# Shaping a minibinder for NADPH-dependent 7-cyano-7-deazaguanine reductase

The target is bacterial NADPH-dependent 7-cyano-7-deazaguanine reductase.

Target sequence: MKKELLEVFDNQFPDRDYTIEIVNPEFTSVCPKTGLPDFGTITLRYVPDKVCIELKSLKYYYLEFRNAGIFYENITNTILDHMISALHPRTLTVTTEWKARGGITETVTASYSSADKA

Starting binder: GSPFKEKNKKKLRRYVSDPRDRVEFDRLFDELADALENDDPYSVIERATDDVYDHIDEAQARAAARAAQ

In silico complex, binder last:
Amino acid sequence: MKKELLEVFDNQFPDRDYTIEIVNPEFTSVCPKTGLPDFGTITLRYVPDKVCIELKSLKYYYLEFRNAGIFYENITNTILDHMISALHPRTLTVTTEWKARGGITETVTASYSSADKA
Amino acid sequence: GSPFKEKNKKKLRRYVSDPRDRVEFDRLFDELADALENDDPYSVIERATDDVYDHIDEAQARAAARAAQ
């Protein structure tokens, strides 16, 4: 559902590998246990294949999580899956860094490579 | 007012033992809940959330100070 907001445009340089890094320092969602907001920074780092992510659509995609009660680990892996589906990238890493609550911080990293084989 | 938010308010309220501190906790929690329901800006929600956590910490520090006397 939320992934349908993601728009892409053609990669004009498909014959070389280059890295795109996109940082959203104002991500917020709701903790499913407490009902209180969580605050985080999401870093998307990928090597495009045929398409690149359009940034305005990505902003609206992130905003759809604002009132969603989802654990950090699930948010990170959901974004990874949606971005894989939208981009079909050569590589992709999603890193989420979460604001401390009670002195504990958490960072979650999830990665994908199109080169991985069974 | 959702049952999910009422359950969560009750959970956090247990960390605040002094009745006077609980009155302020209730006010701060309700203010945050309203900001969430109104889709207030990120900075408003962040400040309201910090206020709840800061109050819980301060209330616990007051309780610890009383116990040490």

All structures and outcomes below are computed predictions, and none has been checked by experiment.

## 1. What happens when the binder takes Leu32 to Lys, Asp50 to Asn and Tyr53 to Phe?

The mutant ranks far lower than the starting design and cannot be placed reliably. Originally, Leu32 rests on target Pro37, Asp50 forms a salt bridge with target Lys99, and Tyr53 hydrogen-bonds to target Arg101. Each substitution removes the chemistry behind one of these contacts, so any could be responsible.

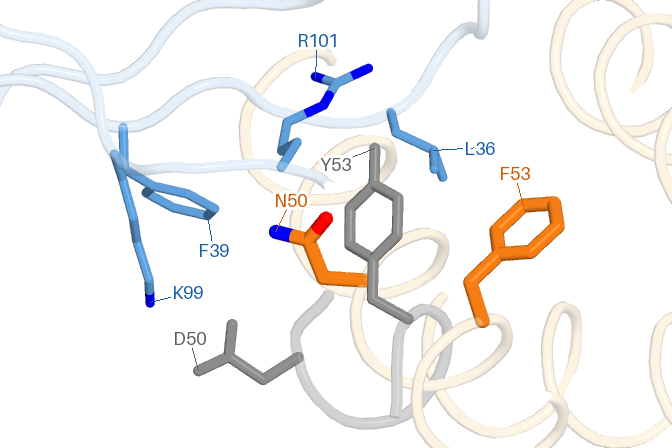
Tyr53 to Phe and Asp50 to Asn, overlaid on the earlier pose, with old side chains gray, new ones orange, and target Leu36, Phe39, Lys99 and Arg101 blue. In every panel, a dashed line is a polar contact in that particular model; the description keeps to bonds found in a majority of the models.

## 2. How do Lys5 to Trp and Leu12 to Ser fare?

Together they are predicted to boost binding greatly, and this mutant becomes the current lead. Lys5 has no lasting contact, whereas Trp5 lies against target Val30. Ser12 still touches target Leu36 and adds hydrogen bonds to the target's Thr34 backbone, one through its own backbone. Its smaller size may let the chains approach, though neither substitution is tested alone.

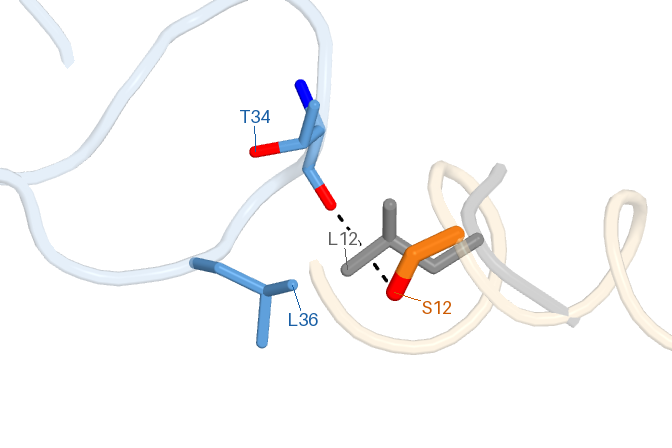
Leu12 to Ser beside target Thr34 and Leu36, with the old binder overlaid on the new pose.

## 3. What about Asn8 to Gln, Leu36 to Phe and Asp40 to Leu?

The ranking is about the same, so the current lead stays. Gln8 keeps target Gly35 and reaches Val30, while binder position 36 trades target Arg66 for Thr28 and Pro37. Position 40 loses its backbone hydrogen bond to target Arg66, so gains and losses may cancel.

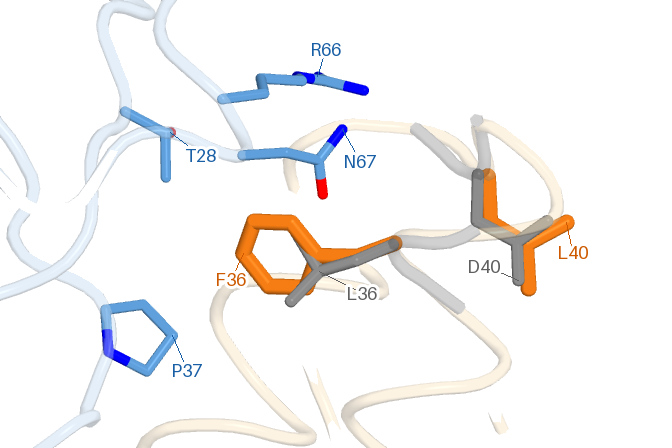
Leu36 to Phe and Asp40 to Leu near target Thr28, Pro37, Arg66 and Asn67.

## 4. What does Ile45 to Met do?

It is predicted to improve binding and is carried forward. Both side chains touch target Phe39, but flexible, unbranched methionine may fit the ring more comfortably. Nearby, binder Tyr42 gains contact with target Phe27 and a hydrogen bond to its backbone.

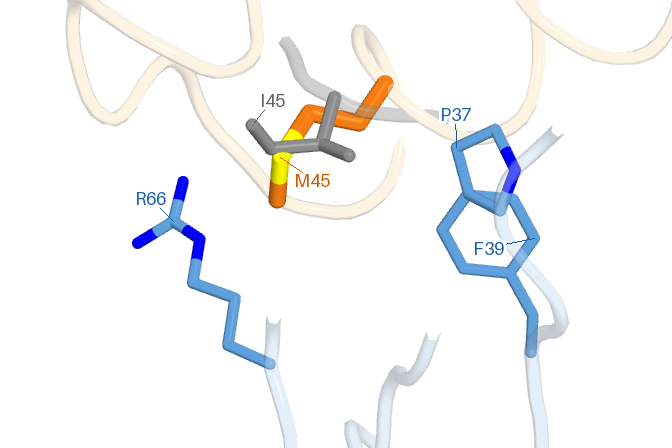
Ile45 to Met beside target Pro37, Phe39 and Arg66.

## 5. Where do Asn8 to Leu and Asp50 to Glu rank?

They rank far lower than the current lead, with no dependable pose. In the lead, Asn8 sits against target Gly35 and Asp50 pairs with target Lys99. Branched leucine may fit poorly, or the longer acid may misplace its charge.

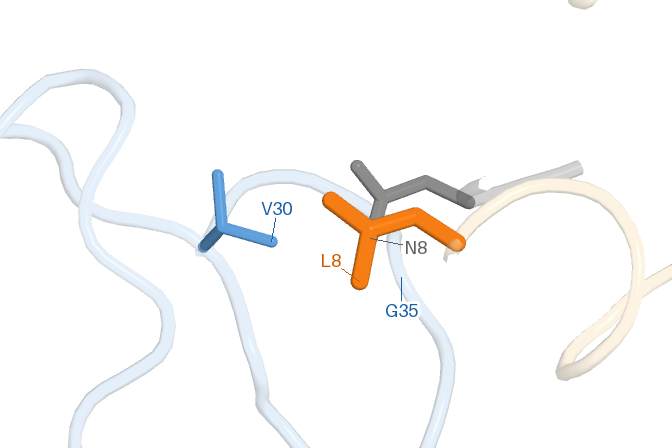
Asn8 to Leu near target Val30 and Gly35.

## 6. What comes of Phe4 to Gly, Thr49 to Phe and Tyr53 to Ser?

This mutant is predicted to impair binding severely. Gly4 gives up target Val30 and Asn67, and Ser53 keeps a hydrogen bond to target Arg101 but loses Thr34 and Leu36. Phe49 spreads beyond target Phe39 onto Leu36, Pro37 and Arg101, yet that broader contact does not rescue the combination.

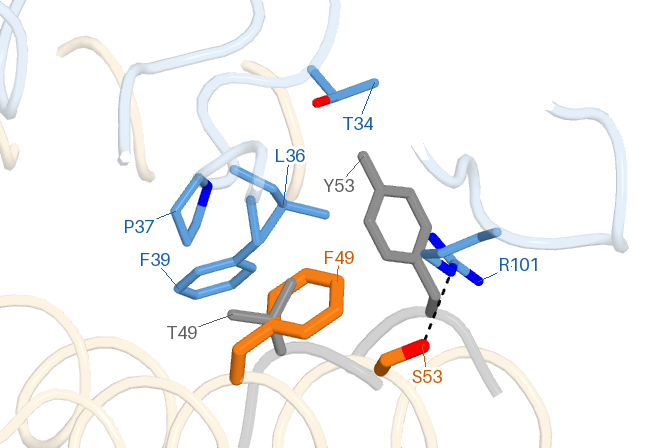
Thr49 to Phe and Tyr53 to Ser among target Thr34, Leu36, Pro37, Phe39 and Arg101.

## 7. How about Tyr42 to Val with Val52 to Tyr?

Predicted binding is greatly diminished, and the binder's placement becomes uncertain. Tyr42 lies against target Glu26, Phe27 and Phe39 and hydrogen-bonds to the target backbone at Phe27 and Gly40. Valine has neither its reach nor its hydroxyl. Tyr52 may also crowd target Leu36, which Val52 already touches.

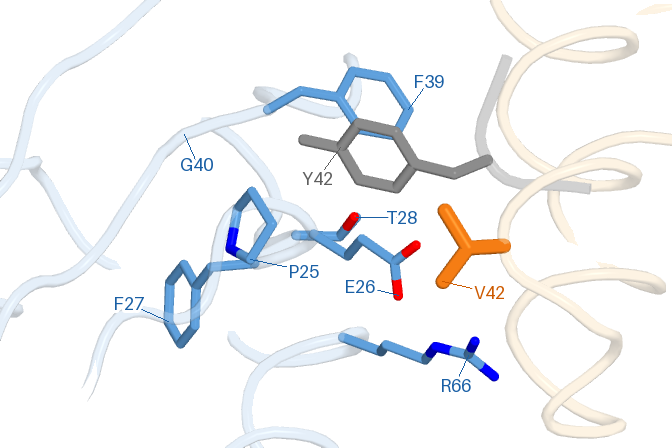
Tyr42 to Val near target Glu26, Phe27, Phe39 and Gly40.

## 8. What does Asn8 to Gln do alone?

It leaves the ranking essentially unchanged and is not kept. Both amides rest against target Gly35, and the extra length finds no new partner here.

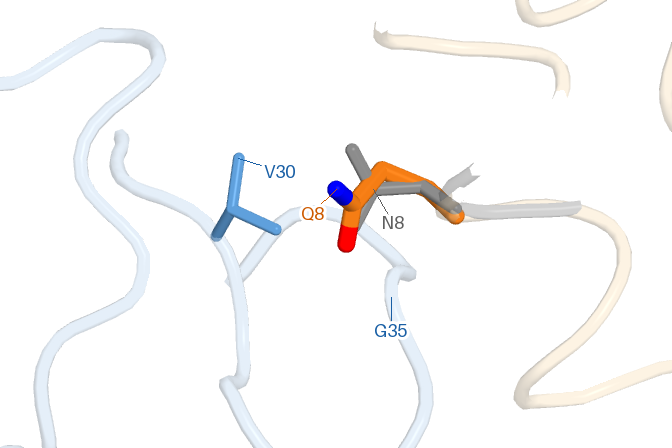
Asn8 to Gln beside target Val30 and Gly35.

## 9. How do Trp5 to Tyr and Tyr53 to Val compare with the current lead?

They rank far lower. Tyr5 loses target Val30 and only grazes Asn67. Val53 still touches target Arg101 but gives up the Thr34 hydrogen bond and the Leu36 contact. Both replacements are smaller and may leave too much surface uncovered.

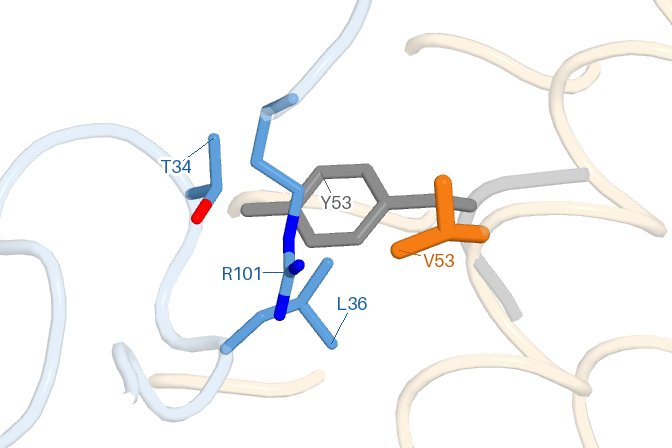
Tyr53 to Val near target Thr34, Leu36 and Arg101.

## 10. What follows from Asn8 to His, Lys11 to Asn and Ser12 to Gln?

The trio is predicted to diminish binding sharply, and no convincing pose emerges. In the current lead, these positions meet the target between Pro32 and Leu36, with Lys11 and Ser12 hydrogen-bonding to its backbone. Larger residues at binder positions 8 and 12 may obstruct that close approach.

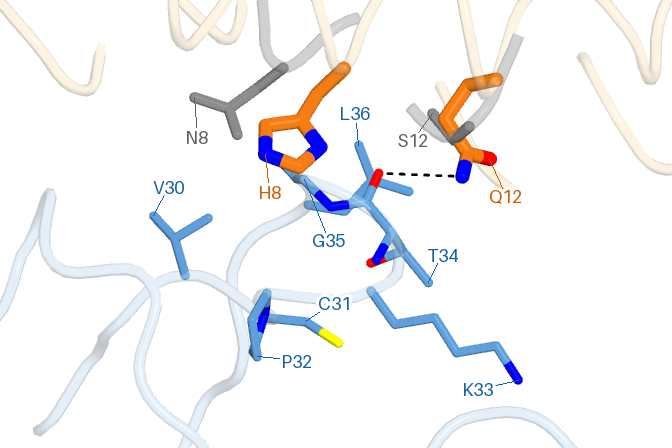
Ser12 to Gln and Asn8 to His along target residues Val30 through Leu36.

## 11. What is the effect of Glu46 to Asp and Tyr53 to Gln?

The mutant ranks far lower. Asp46 keeps the salt bridge to target Lys99 and adds one to Arg101, but leaves Phe39. Gln53 loses target Thr34 and Leu36, and binder Tyr42 loses its bonds to the target backbone. Extra charge pairing seems unable to offset these losses.

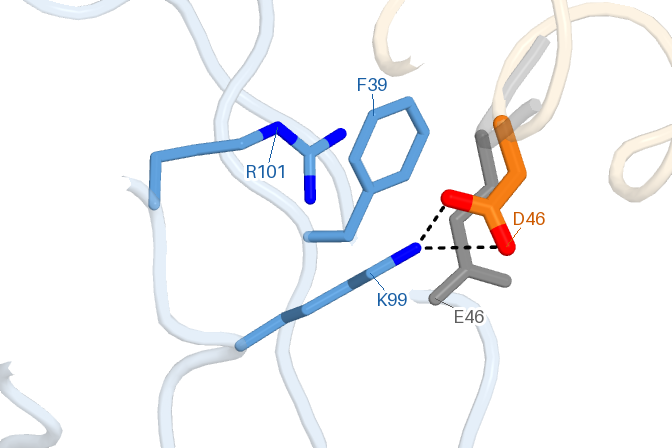
Glu46 to Asp beside target Phe39, Lys99 and Arg101.

## 12. Where do Phe4 to Ile, Ser12 to Met and Glu46 to Asn land?

They rank far lower than the current lead, without a trustworthy pose. The substitutions remove the ring touching target Val30 and Asn67, add bulk beside target Thr34, and neutralize the acid paired with target Lys99. Their effects cannot be separated.

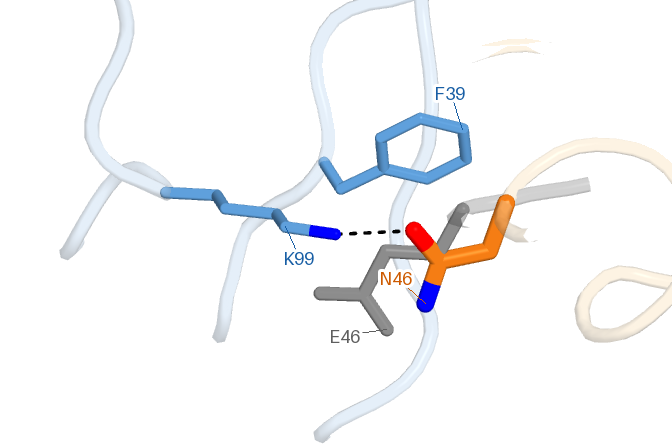
Glu46 to Asn near target Phe39 and Lys99.

## 13. What about Lys11 to His, Leu36 to Val and Tyr42 to Ile?

This combination is predicted to impair binding. His11 still touches target Thr34 but loses the bond to Pro32's backbone, and Val36 loses target Pro37. Ile42 contacts target Glu26, Thr28 and Phe39 without tyrosine's hydrogen bonds, suggesting that packing alone may be insufficient there.

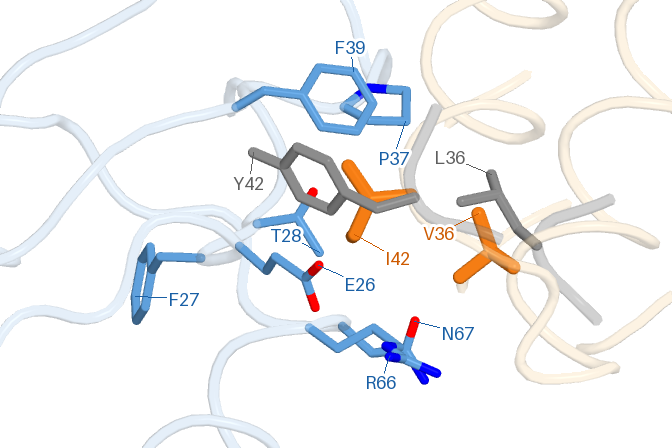
Tyr42 to Ile and Leu36 to Val among target Glu26, Thr28, Pro37, Phe39 and Arg66.

## 14. How does Val44 to Glu fare?

It ranks about level with the current lead and is not adopted. Neither side chain holds a steady target contact. Binder Asp50 gains a salt bridge to target Arg101, with no evident benefit.

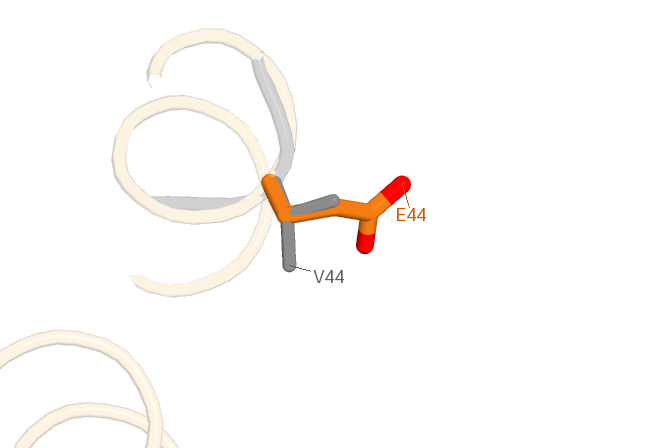
Val44 to Glu, with no target residue close enough to draw.

## 15. What happens with Phe4 to Met and Lys11 to Leu?

The pair is predicted to diminish binding. Met4 keeps target Asn67 but loses Val30. Leu11 still lies against target Thr34 and Gly35, but lacks lysine's amine and loses the hydrogen bond to Pro32's backbone. Either loss could matter.

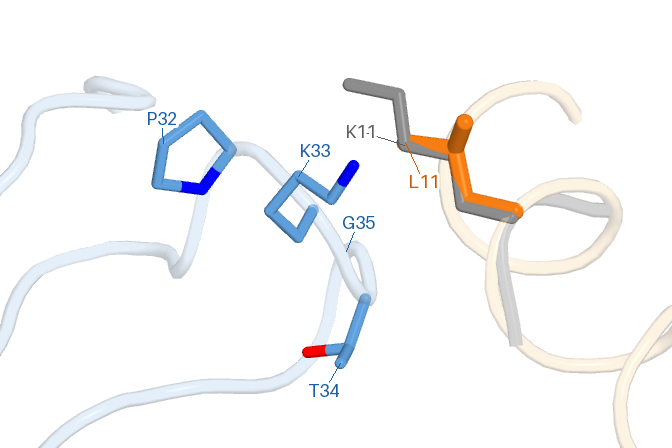
Lys11 to Leu beside target Pro32, Lys33, Thr34 and Gly35.

## 16. How about Asn8 to Gln, Leu36 to Phe and Val44 to Glu?

The mutant ranks higher and becomes the current lead. Gln8 adds target Val30 to its Gly35 contact, while Glu44 still has no steady partner. Phe36 loses a backbone hydrogen bond to target Arg66 but spans Thr28, Pro37 and Phe39.

That broader packing is a plausible contributor, since Gln8 and Glu44 are each neutral alone. However, Phe36 is never isolated, and it brings no net gain alongside Gln8 and Leu40 in mutant 3, so the credit belongs to the combination.

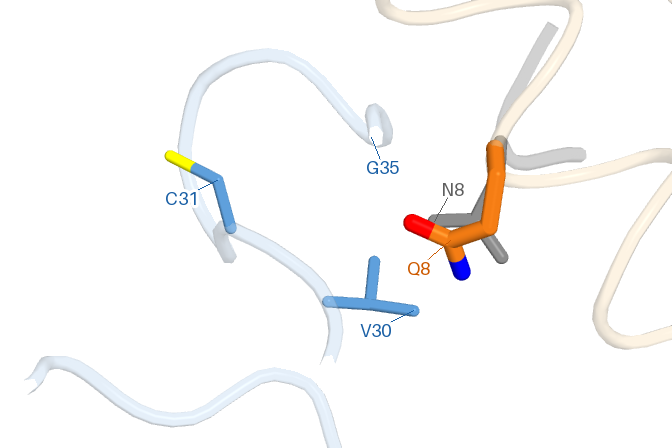
Asn8 to Gln near target Val30, Cys31 and Gly35.

## 17. What does Leu32 to Tyr do?

It is predicted to impair binding severely. Tyr32 keeps target Pro37, adds Leu36 and hydrogen-bonds to Gly35's backbone. Meanwhile, binder Trp5, Lys11 and Tyr15 lose their respective contacts with target Pro37, Gly35 and Thr34. The larger ring may gain its contacts by displacing the binder's first helix.

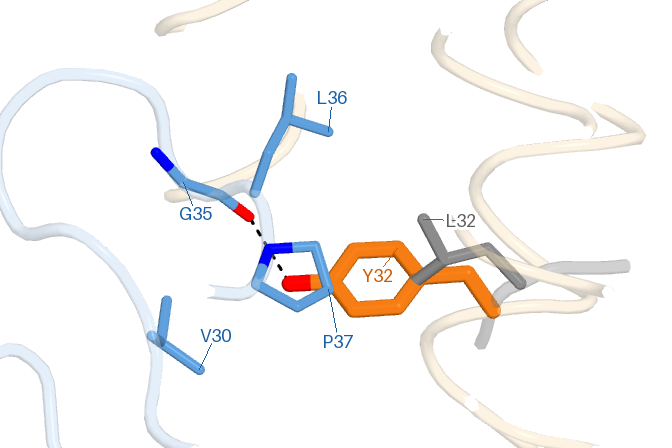
Leu32 to Tyr beside target Val30, Gly35, Leu36 and Pro37.

## 18. Where does Thr49 to Val rank?

It ranks lower than the current lead. Both residues touch target Pro37 and Phe39, so the local contacts do not explain the drop. The effect may be indirect, as binder Tyr42 loses its packing against target Phe27 and Thr28 and its bond to Gly40's backbone.

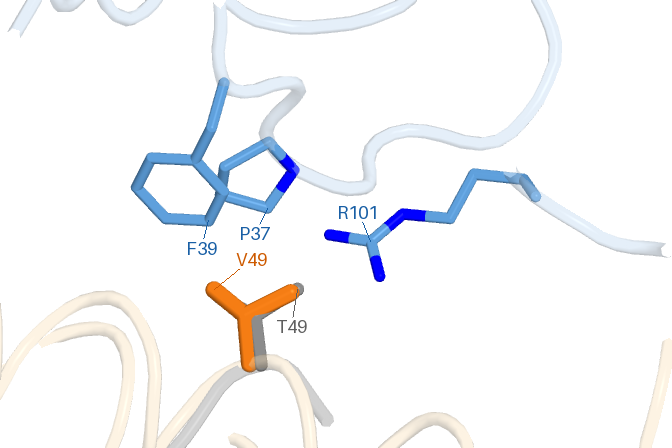
Thr49 to Val near target Pro37, Phe39 and Arg101.

## What does this target want from a binder?

The best design is mutant 16, which ranks far higher than the start and has a confidently predicted interface. It carries Lys5 to Trp, Asn8 to Gln, Leu12 to Ser, Leu36 to Phe, Val44 to Glu and Ile45 to Met.

Final binder: GSPFWEKQKKKSRRYVSDPRDRVEFDRLFDELADAFENDDPYSEMERATDDVYDHIDEAQARAAARAAQ

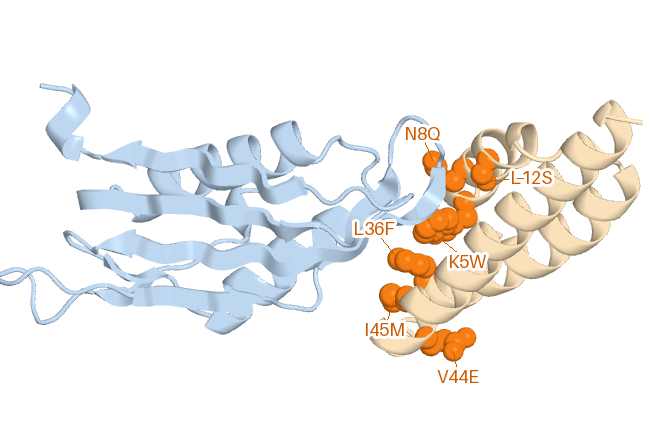
The final complex, with the target pale blue, the binder pale orange and substituted side chains as orange spheres.

On the binder's first helix, the predictions favor aromatic Phe4 and Trp5 against target Val30, an amide at position 8, and Lys11 and a small Ser12 bonding to the backbone of the target's Pro32 to Thr34 loop. Around target Pro37 and Phe39, they favor hydrophobic Leu32, Phe36 and Met45, with threonine preferred to valine at binder position 49.

On the third helix, they also favor Tyr42 bonding to the target's backbone, acidic Glu46 and Asp50 facing target Lys99, and Tyr53 spanning target Leu36 and Arg101. Many of these preferences rest on combined substitutions, with the most direct evidence at binder positions 32, 45 and 49.

The predictions argue against enlarging binder positions 12 and 32, shrinking the interface aromatics, or gaining new contacts at the expense of Tyr42's hydrogen bonds.